The binder covers a largely helical surface of a PF05258 family protein from Leptospira borgpetersenii, where hydrophobic side chains lie among polar and positively charged ones.

Target: MKEDLIPSKKIETSEFNVILSQMGITEDNLRERIFVHTLRNRWKEIVGPVFASHSEIDSIRSNRLRILVSHNAYKQELLFLQNRIIRESVRFVGKGIVRSIEISIGKLTTFYSPVLPETKEKKA

Starting nanobody: EVQLVESGGGLVQAGGSLRLSCAASGFTIDNDLMTWYRQAPGKEREWVAAIISDGITGYADSVKGRFTISRDNSKNTVYLQMNSLKPEDTAVYYCNVYRLIGGGFVPRYWGQGTQVTVSS

Here is the predicted structure of the unmutated complex.
């Protein structure tokens, strides 16, 4: 089914490559940014409010969703949620985009100074 | 039904400014590559500017430093601020959305365009 204009293959490729070059990104990077943005907007829904406040999506690379957590305690618990995260991601970005997760520890964009391990709050 | 409606075009003297708007309906601009193109009489349509949801922008060399693309998600609208306009900027300006379909980006929807005329 066609929901869009069918562009000339030659013209589309030429113009699109110029756009990417002037944006300073590759097509894969553009694809990654769109998927990451989509999942970030739904992150609280995917992992619940507690994990969303202590984690953030960093990137998608080679079908791996890279997640940054504020403390090591959250890393192990988010790994337990891997299959849920993958299933929920299909609803928002489609099948095959996220096939596994990768978790690193570090400072969150909205988290300036982690002083102590944060208290865990779990949804049932 | 998806629609893109451009507005804000007009007649302006060289050195002047205009702000174009592209109002989207039938989809949210939140997750797409939004672009501006222009076409002058007797010339091929050319890309002008692009923006994606996380704020990355790009511009054609001919407008860099003079034009600024921006968006307002609350109004589902993309803007093109055009400053220091030159007669060669005279064209019909079109808003376009690229969508990711089947793993490829396609320029899926076009507006009807808005005329910008810059007099010397």

All structures and binding effects here come from computation rather than experiment. Numbering is sequential along each chain, and residues belong to the binder unless marked as the target's. Each trial mutates the reference, the best design so far, which changes only when a variant outranks it.

## Trial 1

Serine in place of Gly103, threonine in place of Gly104 and tyrosine in place of Val106 leave the ranking about level. Ser103 preserves the backbone hydrogen bond to target Arg31, and Tyr106 reaches target Ile6 without evident benefit.

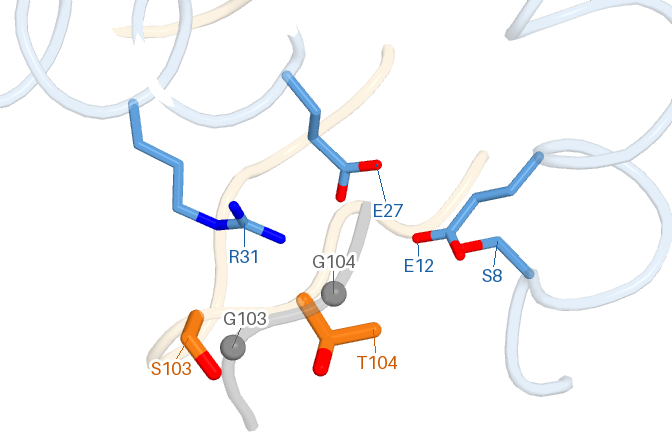
Ser103 and Thr104 (orange, with the old residues gray) near target Ser8, Glu12, Glu27 and Arg31 (blue). Throughout, dashed lines are the polar contacts of just the one model drawn; some don't hold up in repeat predictions, and the text doesn't count them.

## Trial 2

With phenylalanine in place of Asp30, proline in place of Tyr98 and tyrosine in place of Arg108, the design ranks far worse. Position 30 loses its hydrogen bonds to target His37 and Asn41, and Pro98 misses target Ile19. The binder shifts, also breaking framework hydrogen bonds to target Gln22.

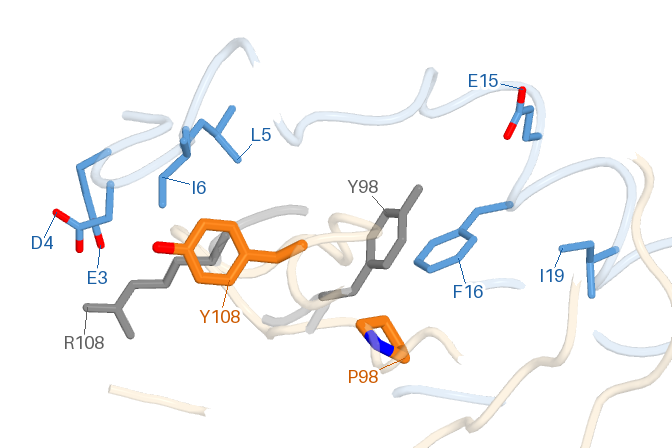
Tyr108 and Pro98 with target Leu5, Ile6, Phe16 and Ile19.

## Trial 3

Leucine in place of Ile52, glycine in place of Ser53 and methionine in place of Arg108 are expected to enhance affinity. Leu52 trades target Met23 for target Ile34. Gly53 makes a backbone hydrogen bond to target His37, perhaps because the loop can sit closer. Met108 has no lasting contact, but all three mutations enter the reference.

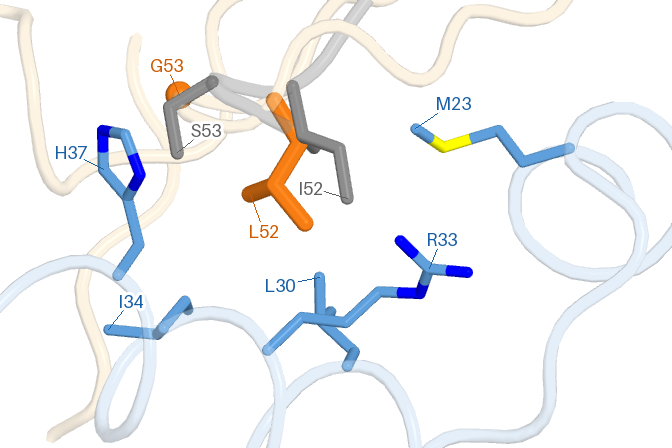
Leu52 and Gly53 with target Met23, Leu30, Arg33, Ile34 and His37.

## Trial 4

Aspartate in place of Leu52, threonine in place of Ile56 and glycine in place of Pro107 rank far worse. No reliable binding arrangement emerges. All three original side chains made packing contacts, and a charge beside target Leu30 and Ile34 is probably costly to bury.

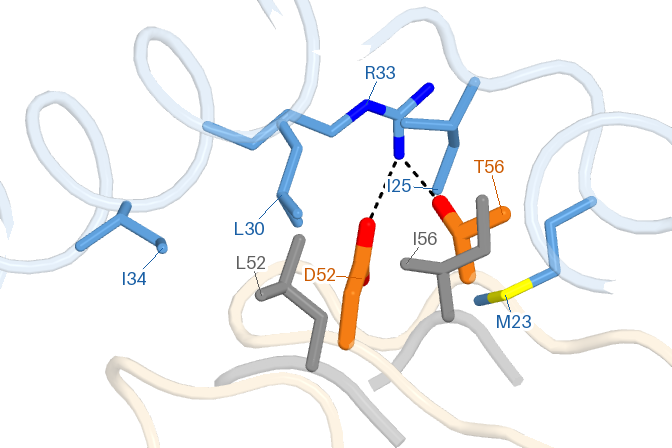
Asp52 and Thr56 with target Met23, Ile25, Leu30, Arg33 and Ile34.

## Trial 5

This variant has tyrosine in place of Ala50, serine in place of Tyr98, alanine in place of Gly103 and leucine in place of Pro107, and ranks far worse. It docks differently, with Ser98 missing target Ile11 and Ile19 and Ala103 lacking the hydrogen bond to target Arg31. Tyr50 may also be too bulky beside target Met23.

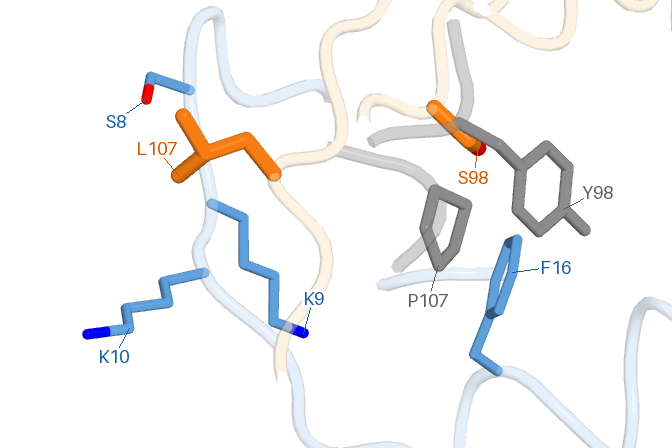
Ser98 and Leu107 near target Lys10 and Phe16, with the old binder overlaid on the new pose.

## Trial 6

Histidine in place of Asn31, tryptophan in place of Tyr98 and aspartate in place of Gly104 leave predicted affinity essentially unchanged. His31 keeps the hydrogen bond to target Thr38 and adds contact with target Asn41, while Trp98 gives up target Ile19. Gains and losses may cancel.

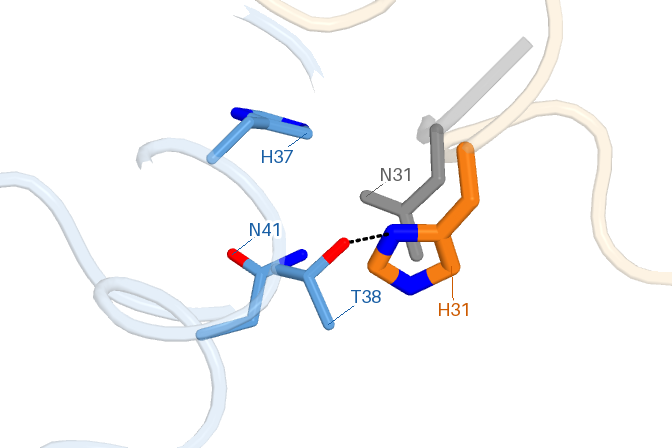
His31 with target His37, Thr38 and Asn41.

## Trial 7

Phenylalanine in place of Leu33, glutamine in place of Tyr59, leucine in place of Tyr98 and asparagine in place of Gly104 are expected to reduce affinity. Phe33 reaches further across the hydrophobic patch, but Leu98 retains only target Phe16. As the binder moves, Asp30 loses its hydrogen bond to target His37.

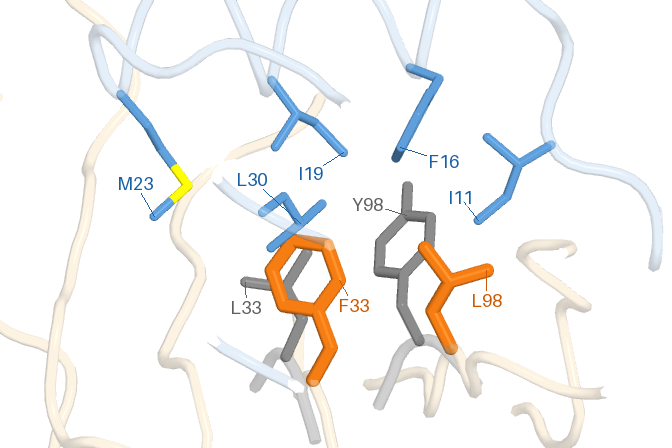
Phe33 and Leu98 with target Ile11, Phe16, Ile19, Met23 and Leu30.

## Trial 8

Serine in place of Gly53, paired with glycine in place of Pro107, ranks far worse. Ser53 keeps the backbone hydrogen bond to target His37, whereas Gly107 loses target Ile11 and the binder shifts. Exchanging rigid proline for flexible glycine may loosen CDR3, though neither mutation is tested alone.

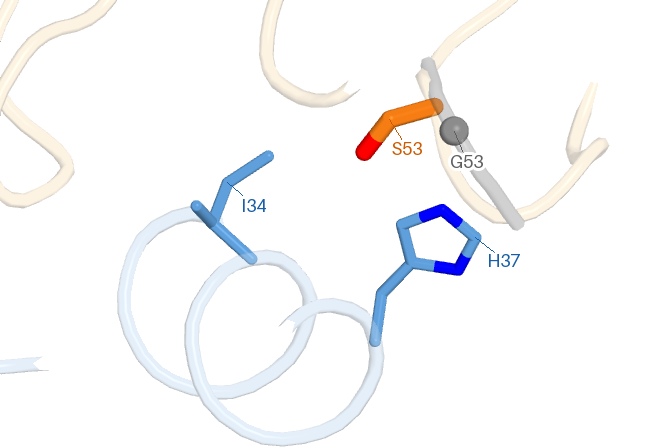
Ser53 with target Ile34 and His37.

## Trial 9

With glutamate in place of Asn31, asparagine in place of Asp32, isoleucine in place of Leu52 and leucine in place of Ile56, the design ranks better and becomes the reference. The longer, acidic Glu31 hydrogen-bonds to target Asn41 and forms a salt bridge with target Arg42. Ile52 adds target Met23 and Leu56 adds target Ile25, so both charge pairing and hydrophobic fit may contribute.

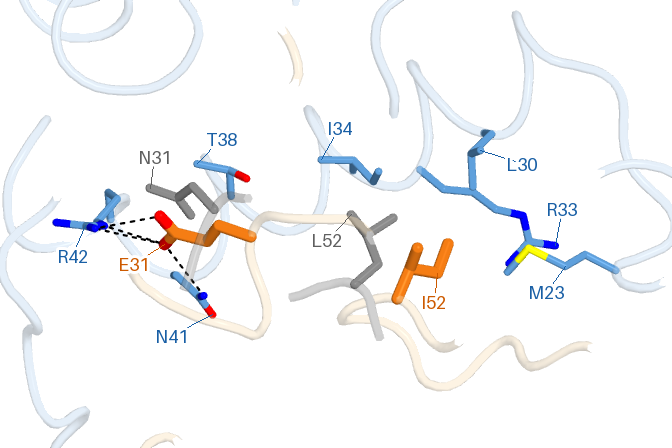
Ile52 and Glu31 with target Met23, Leu30, Ile34, Asn41 and Arg42.

## Trial 10

Tryptophan in place of Glu31, valine in place of Ile52 and arginine in place of Gly104 are expected to reduce affinity sharply. Trp31 rests against target Thr38 without glutamate's polar bonds, and the shorter Val52 no longer reaches target Arg33 or Ile34.

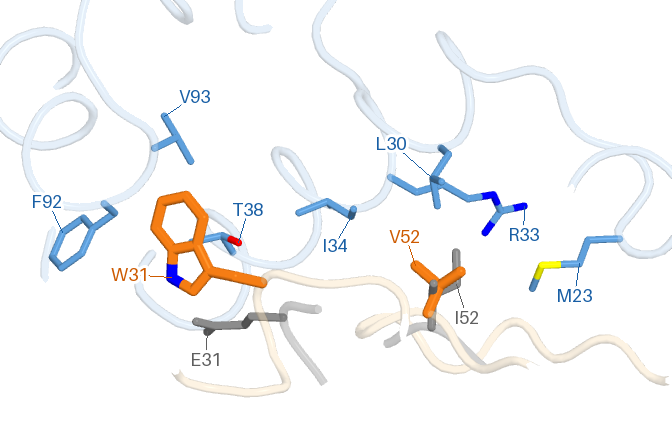
Trp31 and Val52 with target Met23, Leu30, Arg33, Ile34 and Thr38.

## Trial 11

Combining phenylalanine in place of Glu31, serine in place of Gly53 and isoleucine in place of Leu56 ranks far worse. Phe31 lies against target His37, Thr38 and Asn41, but the salt bridge disappears, as do Asp30's side-chain hydrogen bonds. Aromatic packing seems a poor substitute on this polar edge.

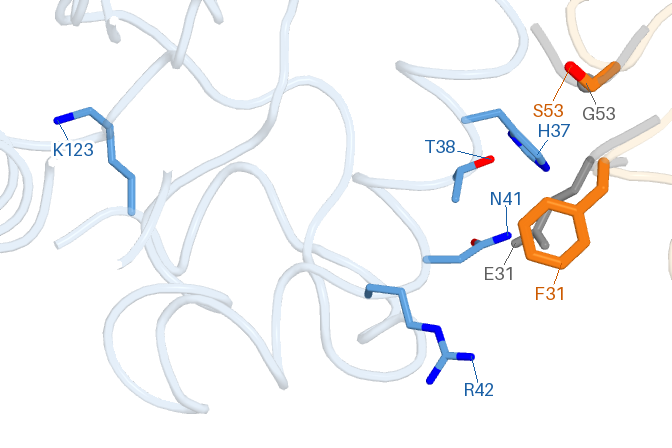
Phe31 and Ser53 with target His37, Thr38, Asn41 and Arg42.

## Trial 12

Aspartate in place of Glu31, threonine in place of Ile52, serine in place of Gly53 and leucine in place of Arg99 rank far worse. Asp31 keeps the charge but appears too short to reach target Arg42. Thr52, like valine, loses target Arg33 and Ile34.

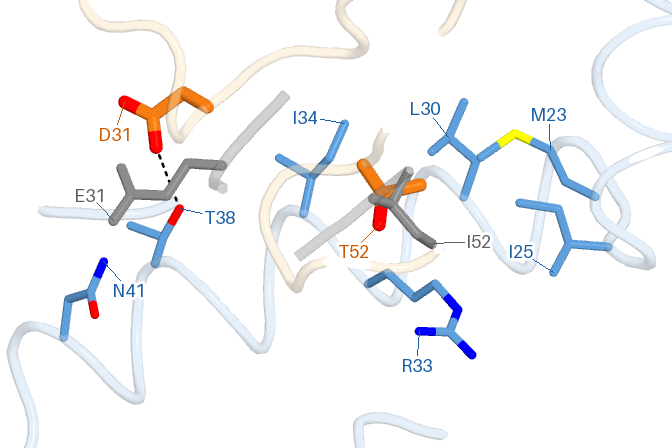
Thr52 and Asp31 with target Met23, Leu30, Arg33, Ile34 and Thr38.

## Trial 13

Valine in place of Phe105 and arginine in place of Tyr109 are expected to enhance affinity, and both join the reference. Val105 gives up a broad contact around target Phe16, Leu30 and Ile34 for target Ile11 alone, while Arg109 gains a salt bridge with target Glu3.

In the shifted complex, Leu100 meets target Leu30, Ile101 meets target Gly94, and the Gly102 backbone hydrogen-bonds to target Arg31. Removing the ring at 105 may let CDR3 settle, but this effect cannot be separated from the new charge pair.

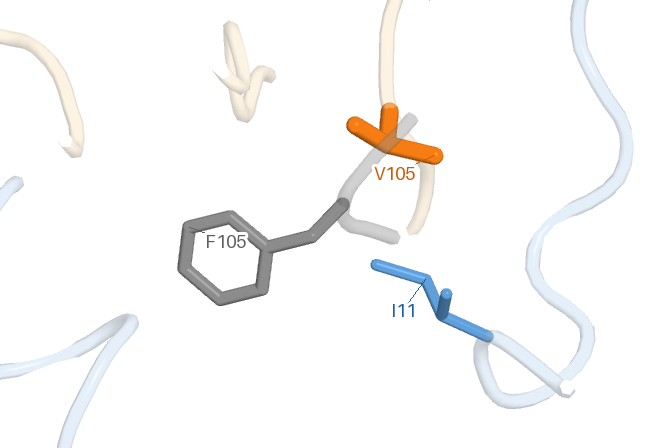
Val105 with target Ile11, with the old binder overlaid on the new pose.

## Trial 14

With serine in place of Gly53, threonine in place of Leu56 and tyrosine in place of Arg109, the design ranks worse. Thr56 gains a hydrogen bond to target Arg33 but loses target Ile25. Position 53's backbone bond to target His37 and the salt bridge to target Glu3 also go.

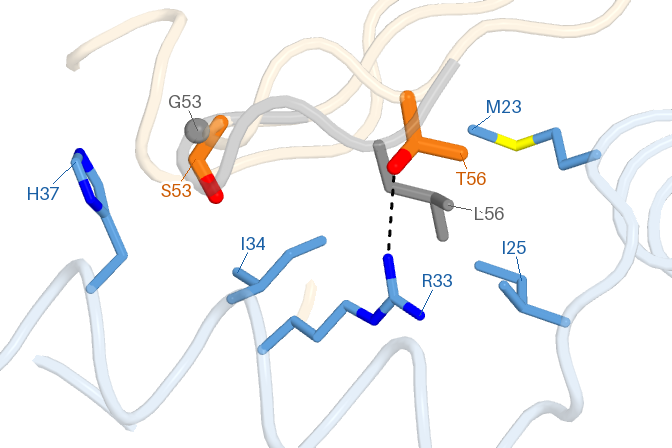
Thr56 and Ser53 with target Met23, Ile25, Arg33 and His37.

## Trial 15

Methionine in place of Leu56 and asparagine in place of Ile101 are expected to reduce affinity. Met56 keeps leucine's partners, but polar Asn101 loses the packing against target Val93 and Gly94, a plausible cost. The binder also shifts, taking Leu33 and Ile52 off target Met23.

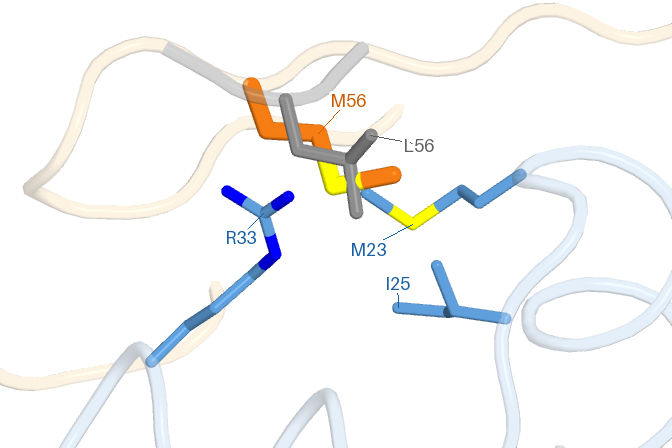
Met56 with target Met23, Ile25 and Arg33.

## Trial 16

Glutamate in place of Leu33, methionine in place of Ile52 and isoleucine in place of Leu100 rank far worse. The modelled complex is too uncertain for contacts to explain this. One possibility is that glutamate's charge is ill suited to leucine's site against target Phe16 and Met23.

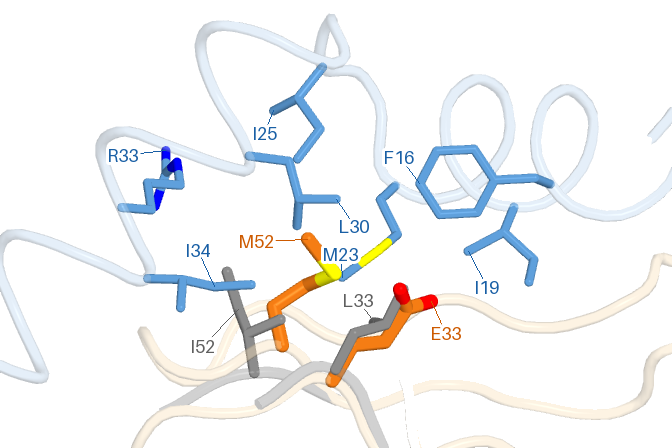
Glu33 and Met52, overlaid on the reference pose, with target Phe16, Met23, Leu30 and Ile34.

## Trial 17

A variant with asparagine in place of Asp30 and tryptophan in place of Gly102 ranks worse. Asn30 still hydrogen-bonds to target Asn41, but not to target His37. Trp102 reaches target Ile97 while losing glycine's backbone bonds to target Arg31 and Val93, suggesting that bulk disturbs this turn.

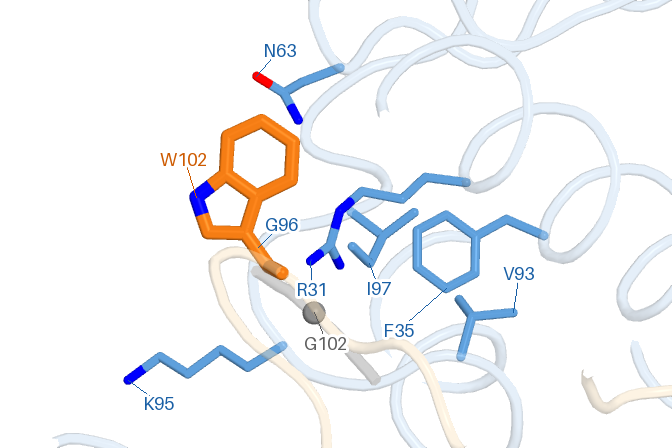
Trp102 with target Arg31, Phe35, Val93 and Ile97.

## Trial 18

Glutamine in place of Glu31, isoleucine in place of Leu33, valine in place of Leu100 and tyrosine in place of Gly103 are expected to reduce affinity greatly. Neutral Gln31 cannot form the salt bridge, and Val100 loses target Leu30 and Arg31. Tyr103's new contacts with target Asn63 and Ile97 apparently do not compensate.

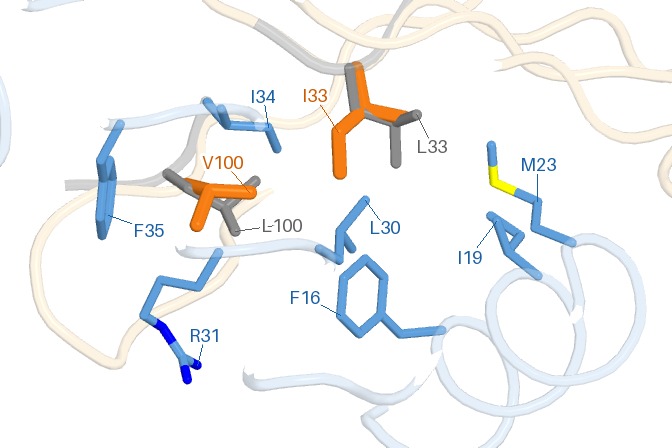
Val100 and Ile33 with target Phe16, Leu30, Arg31, Ile34 and Phe35.

## What the predictions favor

The best design comes from trial 13 and ranks far better than the start, with a confidently predicted interface. It carries Glu31, Asn32, Gly53, Leu56, Val105, Met108 and Arg109, with position 52 back at isoleucine.

Final nanobody: EVQLVESGGGLVQAGGSLRLSCAASGFTIDENLMTWYRQAPGKEREWVAAIIGDGLTGYADSVKGRFTISRDNSKNTVYLQMNSLKPEDTAVYYCNVYRLIGGGVVPMRWGQGTQVTVSS

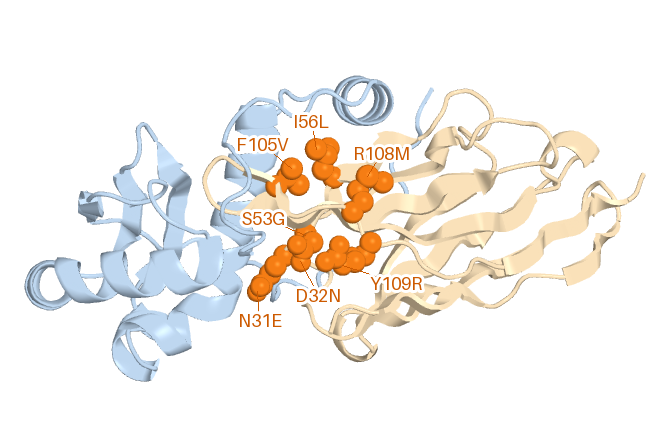
The final complex, with the target pale blue, the binder pale orange and side chains that differ from the start as orange spheres.

Because mutations come in groups, preferences at single positions are inferences. At the center, the predictions favor hydrophobic side chains: Leu33, Trp47, Ala50, Ile52, Leu56, Tyr98 and Leu100 cover the patch around target Phe16, Ile19, Met23, Leu30 and Ile34.

At the rim, they favor polar partners with sufficient reach: Asp30 for target His37 and Asn41, Glu31 for target Arg42, Asp54 for target Arg33, Asp61 and Lys64 for target Gln22, and Arg109 for target Glu3. Glycine appears to suit positions 53 and 102–104, where the backbone bonds to target His37 and Arg31 respectively, alongside a hydrophobic Ile101 and a compact Val105.

The predictions argue against acidic residues at 33 or 52, smaller side chains at 52 or 98, and losing Glu31 or Pro107. They also disfavor bulky additions that gain packing at the expense of existing hydrogen bonds.